Replacing side chains in a minibinder against a urease accessory protein

The target was a urease accessory protein from a Nitrososphaerota archaeon, and the sequence used may represent one domain of it.

Target: MLIMLTVTSVAGNIFVDMRLAEKYRRVRAAGTCERLLVSRMEMERLRLRRRTDRDTDIGLVLESGKRLHHGDVLAVENFIVVEQLPEKVLSISISKNDFENMVGLAALVGHTIGNRHRPIAVDHDTISFPIQAESELDTFRKLLPAGVKLKLKEEVFLPAGEVHTHE

Starting minibinder, 75 residues: SAMDEFIAGYAPHVKALQELGEKRDEKGLRALLKSFKKLAEKYAKKVPPKDVFRVKGSYKYFKRVIRKRIKKAAQ

This is the structural model for those sequences.
């Protein structure tokens, strides 16, 4: 008999709670790990219906102001870990540019991406942002300043300025 | 498996995060981030292709958590 498990809260996170990290290790070793795989956009939803990788039907109903984070453990009897799905990301490298031009170049890149209402992530000399389709590579190659290196990746994307972890 | 080895190395880093964070040990937290980066780089090369995103995603998220704790430790 298949029934929906209703989830109204998160029990904790495997990255900040050592008891949950150890339980995650144990269930991995036992071959009994159960994961809820969700997209970055779905992580922000208060209501979501999704099946786990073990076909458990999950009905998520969170309080206003809450959201899922990667590594969250759902507050239900089953030990279920939330994992963020990878997505298409364009990575823009500006490390080889003239040092006098770096601030201006980075500002133009950020402005171009922002005009398309895309979130960005920044790490050293790299600006990255999610795209919907591989064909956007050519679009952004035409829009971005010359001298930047673009690289298409499939990866987990975390936007700049938002660190959503359980304390 | 290689993924199981990564998870085994991962758990002590979470314990260290809690201890170093409670002490507000900025130098220790920076060393922890370097240690975790090395662990993640090693296992991103060793795990099956289907698990690479899990290793790299874990690194990205843990890095954000550690950086937040470093910022608090510096206040």
């Amino acid at each position: 008999m298949l029934i929906m498990l209703t989830v109204t809260s998160v029990a904790g996170n495997i990255f900040v709670d050592m008891r949950l990290a150890e339980k995650y290790r144990r269930v991995r070793a036992a071959g009994t790990c159960e994961r809820l795989l969700v997209s970055r956009m779905e992580m922000e939803r208060l209501r979501l219906r999704r099946r786990t990788d073990r076909d458990t039907d999950i009905g998520l109903v969170l309080e206003s102001g809450k959201r899922l984070h990667h590594g969250d453990v759902l507050a239900v009897e089953n030990f279920i870990v939330v994992e963020q799905l990878p997505e298409k990301v364009l990575s823009i490298s500006i490390s080889k540019n003239d040092f006098e031009n770096m601030v201006g170049l980075a500002a133009l890149v950020g402005h171009t991406i922002g005009n398309r209402h895309r979130p960005i992530a920044v790490d050293h000399d790299t600006i990255s942002f999610p795209i919907q389709a591989e064909s956007e590579l050519d679009t952004f190659r035409k829009l971005l300043p010359a001298g930047v290196k673009l690289k298409l990746k499939e990866e987990v994307f975390l936007p700049a300025g938002e660190v959503h972890t359980h304390e | 498996s290689a993924m199981d080895e990564f998870i085994a190395g991962y758990a002590p880093h979470v314990k260290a995060l809690q201890e170093l964070g409670e002490k507000r040990d900025e130098k220790g937290l920076r060393a922890l981030l370097k240690s975790f980066k090395k662990l993640a780089e090693k296992y991103a090369k060793k795990v099956p292709p289907k698990d690479v995103f899990r290793v790299k995603g874990s690194y990205k998220y843990f890095k954000r958590v550690i950086r937040k704790r470093i910022k608090k430790a510096a206040q």

The site on the target combined a loop carrying F15, a helix running from M18 to R28, a pair of histidines, H69 and H70, and the stretch from E155 to E167 at the chain's end. The binder met it with its first and third helices. Nothing here was made or assayed, and all structures and effects on binding are predictions. Each variant carried a single replacement in the binder and was compared with the working design, the best one up to that point.

The first variant was R64K. On the binder's third helix, R64 lay against target L158 and hydrogen bonded to the backbone of L158, P159 and E162. Predicted binding was essentially unchanged, and the arginine stayed. Lysine kept the L158 contact and the bond to P159, although binder Y61 lost touch with L158. The wider network of backbone bonds therefore seemed dispensable.

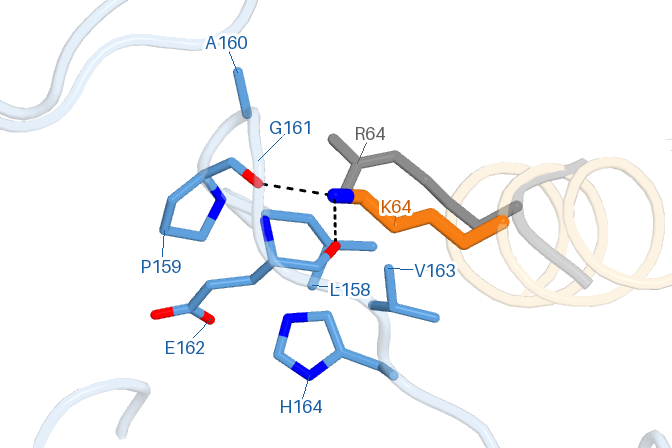
R64K beside target L158, P159 and E162, with the old side chain in gray, the new one in orange and target residues in blue. Dashes in these pictures mark polar contacts in a single prediction; the text goes by what most predictions agree on, which may be fewer bonds.

Q18I changed a first-helix glutamine that rested on target M18 and hydrogen bonded to its backbone. The replacement was predicted to weaken binding severely and was dropped. The variant could not be placed reliably on the target. Isoleucine has no side-chain group for that hydrogen bond, and its branched shape may also have fitted poorly.

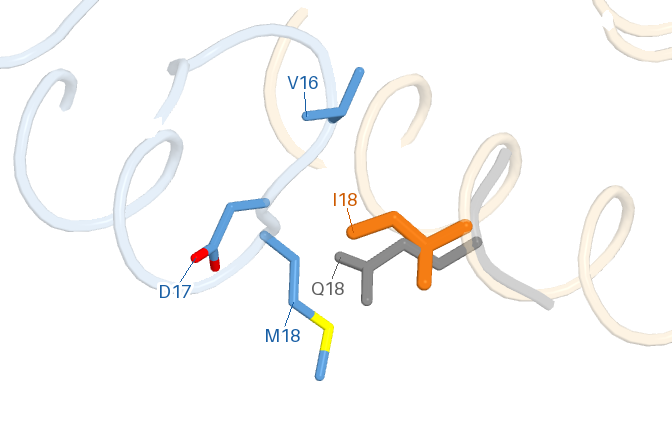
Q18I overlaid on the working design's pose, near target V16, D17 and M18.

On the third helix, K68S removed a lysine that formed a salt bridge with target E167. This was expected neither to help nor to hurt, so K68 remained. Serine only grazed target T165. A salt bridge to the very end of a chain may be too exposed and mobile to contribute much.

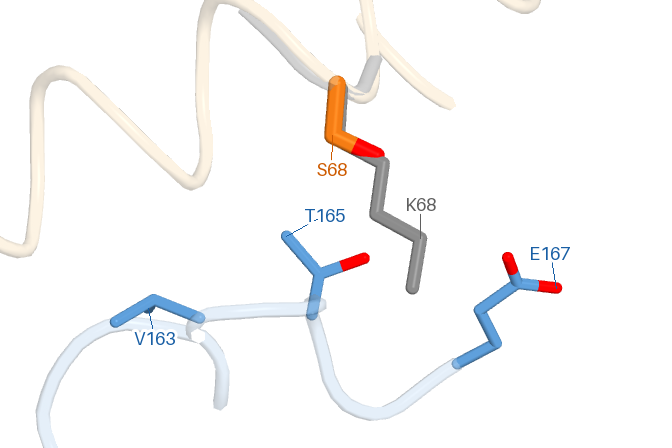
K68S with target V163, T165 and E167.

S1G altered the binder's first residue, which just brushed target R28. The modelled interface held about level, and the working design kept its serine. Glycine made no lasting contact, and binder V14 lost its contact with target M18. Apparently little depended on this loose end.

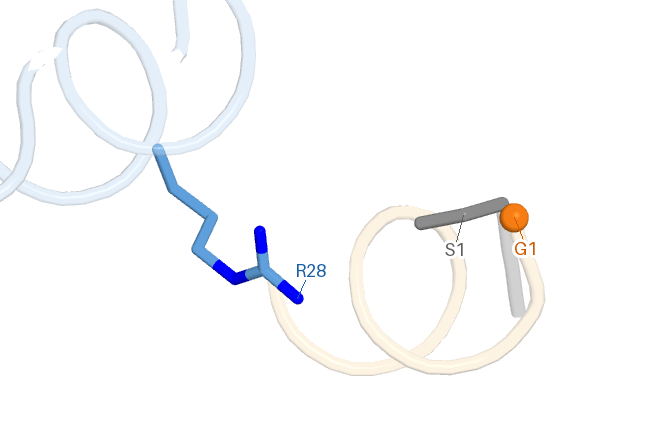
S1G next to target R28.

Y61F took the hydroxyl off a third-helix tyrosine nestled among target F15, H69, H70, L158 and T165. Binding was predicted to stay much the same, and Y61 was retained. The new ring still met F15 and both histidines, but touched target N13 and H164 in place of L158 and T165. Binder F62 lost contact with target F15, as did binder V14 with target M18. The hydroxyl appeared to be optional.

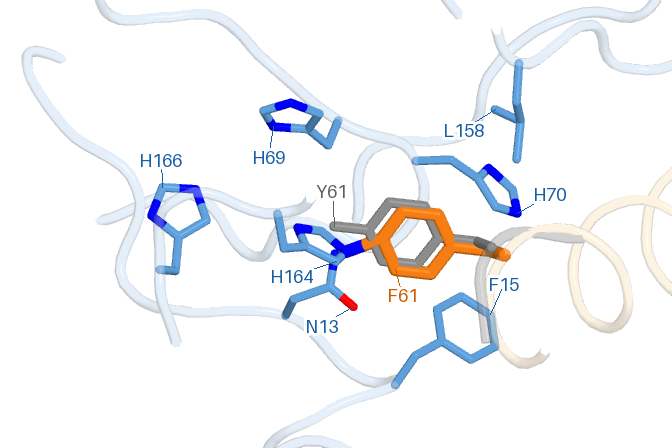
Y61F among target N13, F15, H69, H70, L158 and H164.

Next to it, binder K60 formed a salt bridge with target E155 and a hydrogen bond to the backbone of V156. The replacement K60N was expected to hurt and was set aside. Asparagine preserved the backbone bond but had no charge to pair with E155, the likeliest reason for the decline. Elsewhere, binder R67 gained a salt bridge with target D123 and binder Y61 reached target N13, while binder Y10 stopped resting on target F15.

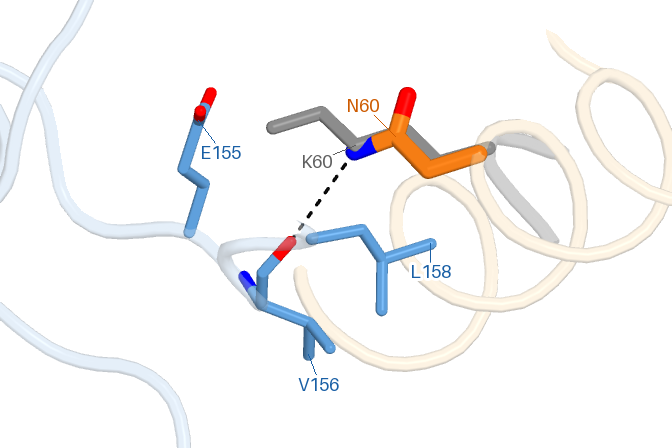
K60N facing target E155, V156 and L158.

K15A shortened a first-helix lysine that lay against target M18. The modelled interface improved, and this variant became the working design. Alanine still touched M18, while binder Y61 lost its contact with target L158. No added contact explained the gain. Alanine favors helices, and it may have offered the methionine a nonpolar surface without a long, charged side chain to accommodate.

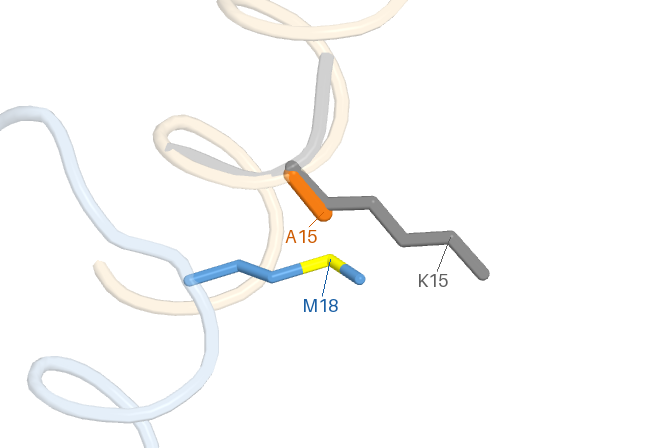
K15A against target M18.

With A15 in place, Y10L replaced a first-helix tyrosine that touched target I14, F15 and Y24 and hydrogen bonded to the I14 backbone. Leucine was predicted to strengthen binding, so the working design now carried both L10 and A15. The new side chain kept the nonpolar contacts with I14 and F15, giving up Y24 and the hydrogen bond. Binder A8 gained contact with target R25, and binder M3 left target R28. Binder R54 came near the like-charged R28 and stopped lying against target E83, though their salt bridge persisted. The smaller residue may have let the helix settle more comfortably.

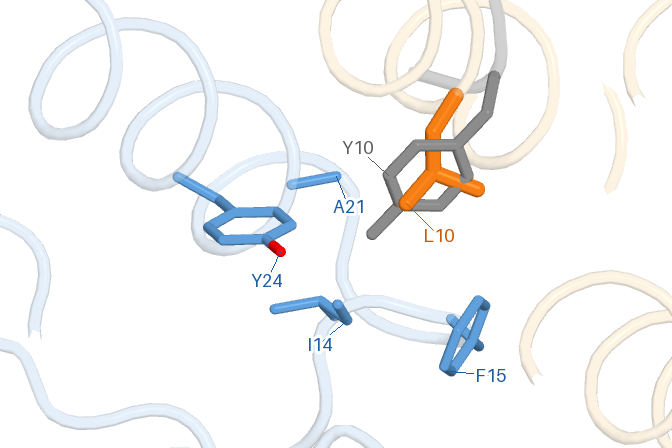
Y10L with target I14, F15, A21 and Y24.

Y61M exchanged the third-helix tyrosine for a flexible nonpolar chain. In the current working design, Y61 touched target F15, H69, H70, L158 and T165 and hydrogen bonded to the H164 backbone. The modelled interface deteriorated sharply, and the tyrosine stayed. No dependable binding arrangement emerged. Since phenylalanine had been tolerated earlier, the missing ring was a likelier cause than the missing hydroxyl.

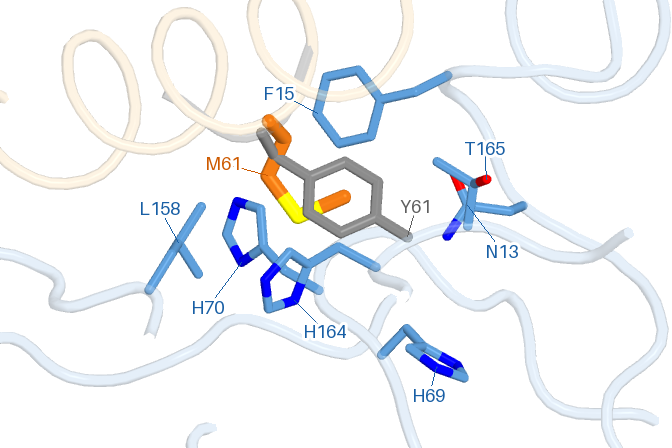
Y61M superimposed on the working design's pose, among target F15, H69, H70, L158, H164 and T165.

F62W enlarged the neighboring binder phenylalanine, which leaned on target F15. It was expected to hurt badly and was not adopted. The position of the binder became uncertain, leaving no contacts to interpret. Tryptophan's double ring may have been too large for the space beside the target loop.

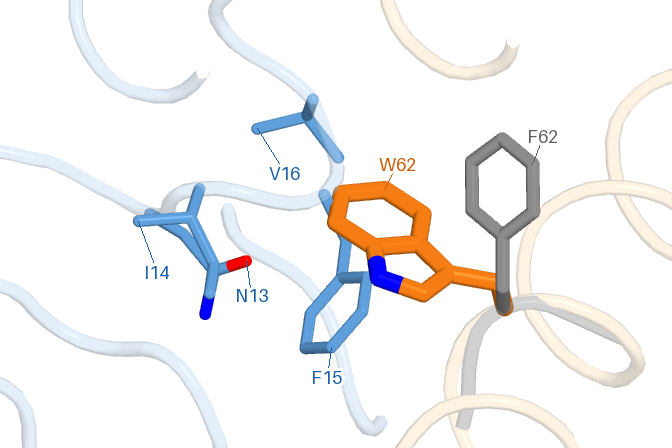
F62W set onto the working design's pose, beside target N13, I14, F15 and V16.

Farther along the third helix, R67Y replaced an arginine that had no consistent contact with the target. Predicted binding hardly moved, and R67 was kept. Tyrosine found no regular partner either, suggesting that this position lay outside the useful interface.

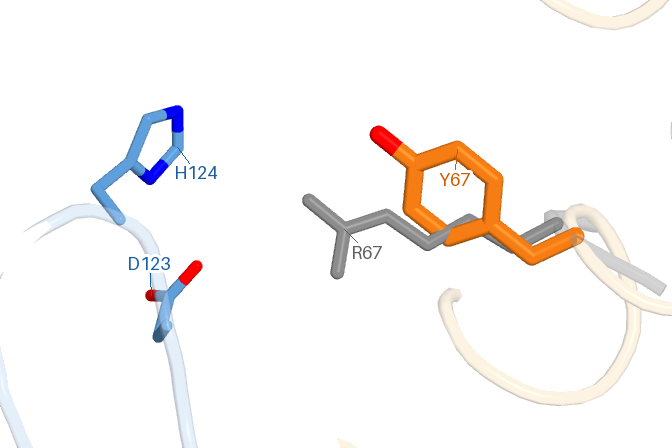
R67Y in the vicinity of target D123 and H124.

Y61L put a branched nonpolar side chain in place of the tyrosine that sat among target F15, H69, H70, L158 and T165. Binding was predicted to weaken greatly, and the variant was discarded. As with methionine, there was no trustworthy model of the complex. Hydrophobicity alone seemed insufficient here, perhaps because a flat aromatic ring best fits between the target's phenylalanine and histidines.

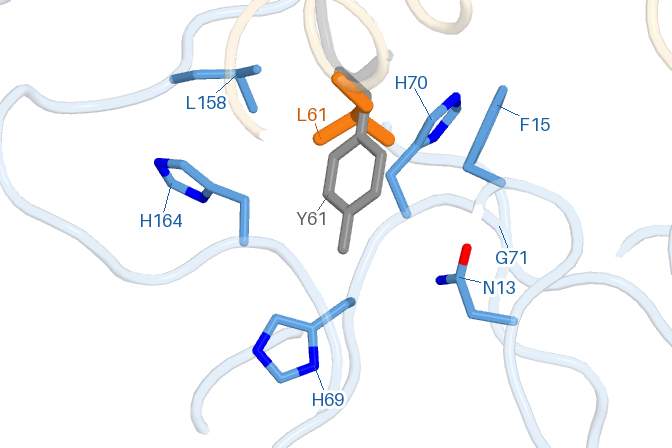
Y61L overlaid on the working design's pose, with target F15, H69, H70, L158 and H164.

R54F changed a third-helix arginine in mixed surroundings: it formed a salt bridge with target E83 but also lay against positively charged R35 and close to R28. The modelled interface neither improved nor deteriorated appreciably, so R54 remained. Phenylalanine rested on target Y24, H70 and E83. Binder F53 also reached target E154 and E155, and binder S58 hydrogen bonded to target H70. New packing and relief from repulsion may have offset the lost salt bridge.

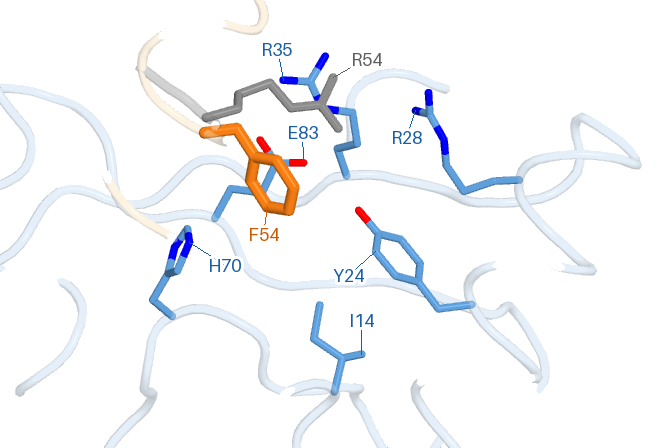
R54F amid target Y24, R28, R35, H70 and E83.

F62V shrank the third-helix phenylalanine that leaned on target F15. Little effect on binding was expected, and the working design kept F62. Valine still reached F15. Among small shifts elsewhere, binder M3 regained target R28 and binder L10 lost target I14. Together with the tryptophan variant, this suggested that position 62 had a size limit but no need for a ring.

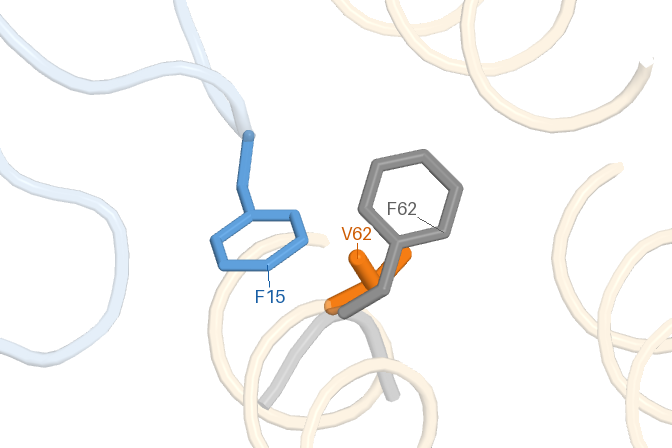
F62V beside target F15.

Near the start of the first helix, D4N neutralized an aspartate that formed a salt bridge with target R28. The replacement was predicted to weaken binding drastically, and D4 stayed. The variant had no well-defined placement on the target. Because asparagine is nearly the same size as aspartate, the loss of negative charge was the probable cause.

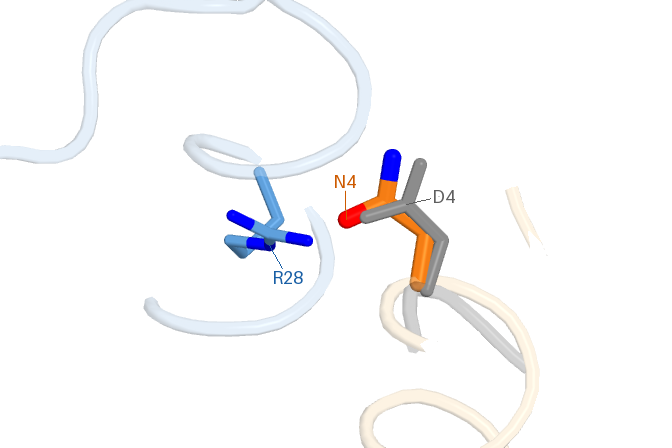
D4N superimposed on the working design's pose, opposite target R28.

K68E reversed the charge of the third-helix lysine, which by now simply lay against target E167. The modelled interface was about as good as before, and the replacement was not carried forward. Glutamate hydrogen bonded to target T165, while small contacts shifted around binder M3, L10, Q18 and R54. As the serine variant had suggested, position 68 did not seem to need a positive charge.

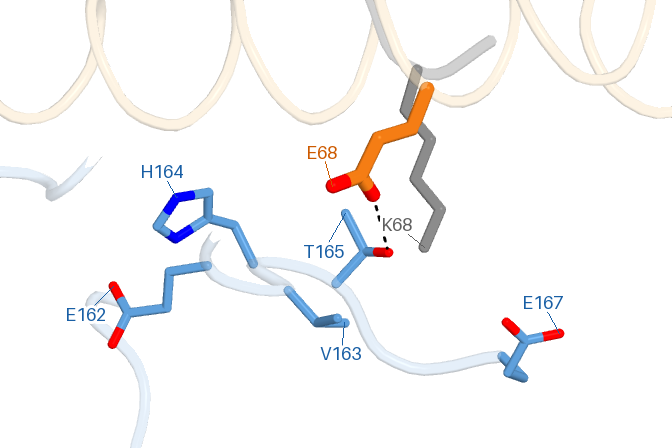
K68E near target H164, T165 and E167.

The best design overall carried Y10L and K15A. It was predicted to bind much more strongly than the starting minibinder, and its interface was modelled with confidence.

Final design: SAMDEFIAGLAPHVAALQELGEKRDEKGLRALLKSFKKLAEKYAKKVPPKDVFRVKGSYKYFKRVIRKRIKKAAQ

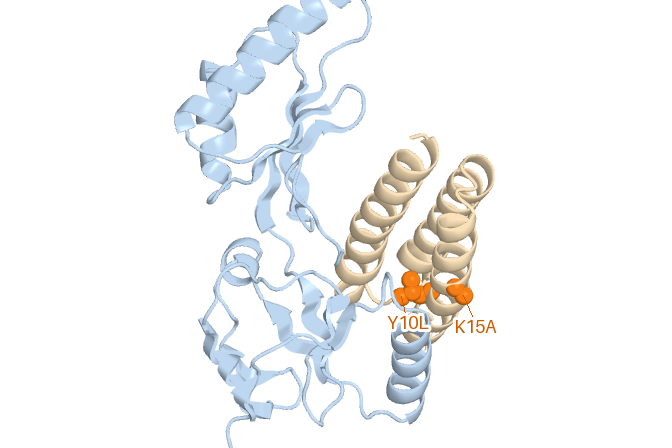
The final complex, with the target in pale blue, the binder in pale orange and the side chains changed by Y10L and K15A as orange spheres.

Against this target, the predictions favored an aromatic ring at binder position 61, tyrosine or phenylalanine, set among target F15, H69 and H70. They also favored specific polar partners: a negative charge at position 4 for target R28, glutamine at 18 for the backbone of target M18, and lysine at 60 for target E155. Along the first helix they preferred more compact nonpolar side chains, with leucine at 10 against target I14 and F15 and alanine at 15 against target M18. Position 62 accepted phenylalanine or valine beside target F15.

The predictions argued against methionine or leucine at binder position 61, tryptophan at 62, isoleucine at 18, and neutral asparagine at 4 or 60. Positions 1, 54, 64, 67 and 68 tolerated the replacements tried, even though some of them had made salt bridges or hydrogen bonds. Binder I7, V14 and V65 also lay against the target but were never replaced, so their preferences remained unknown.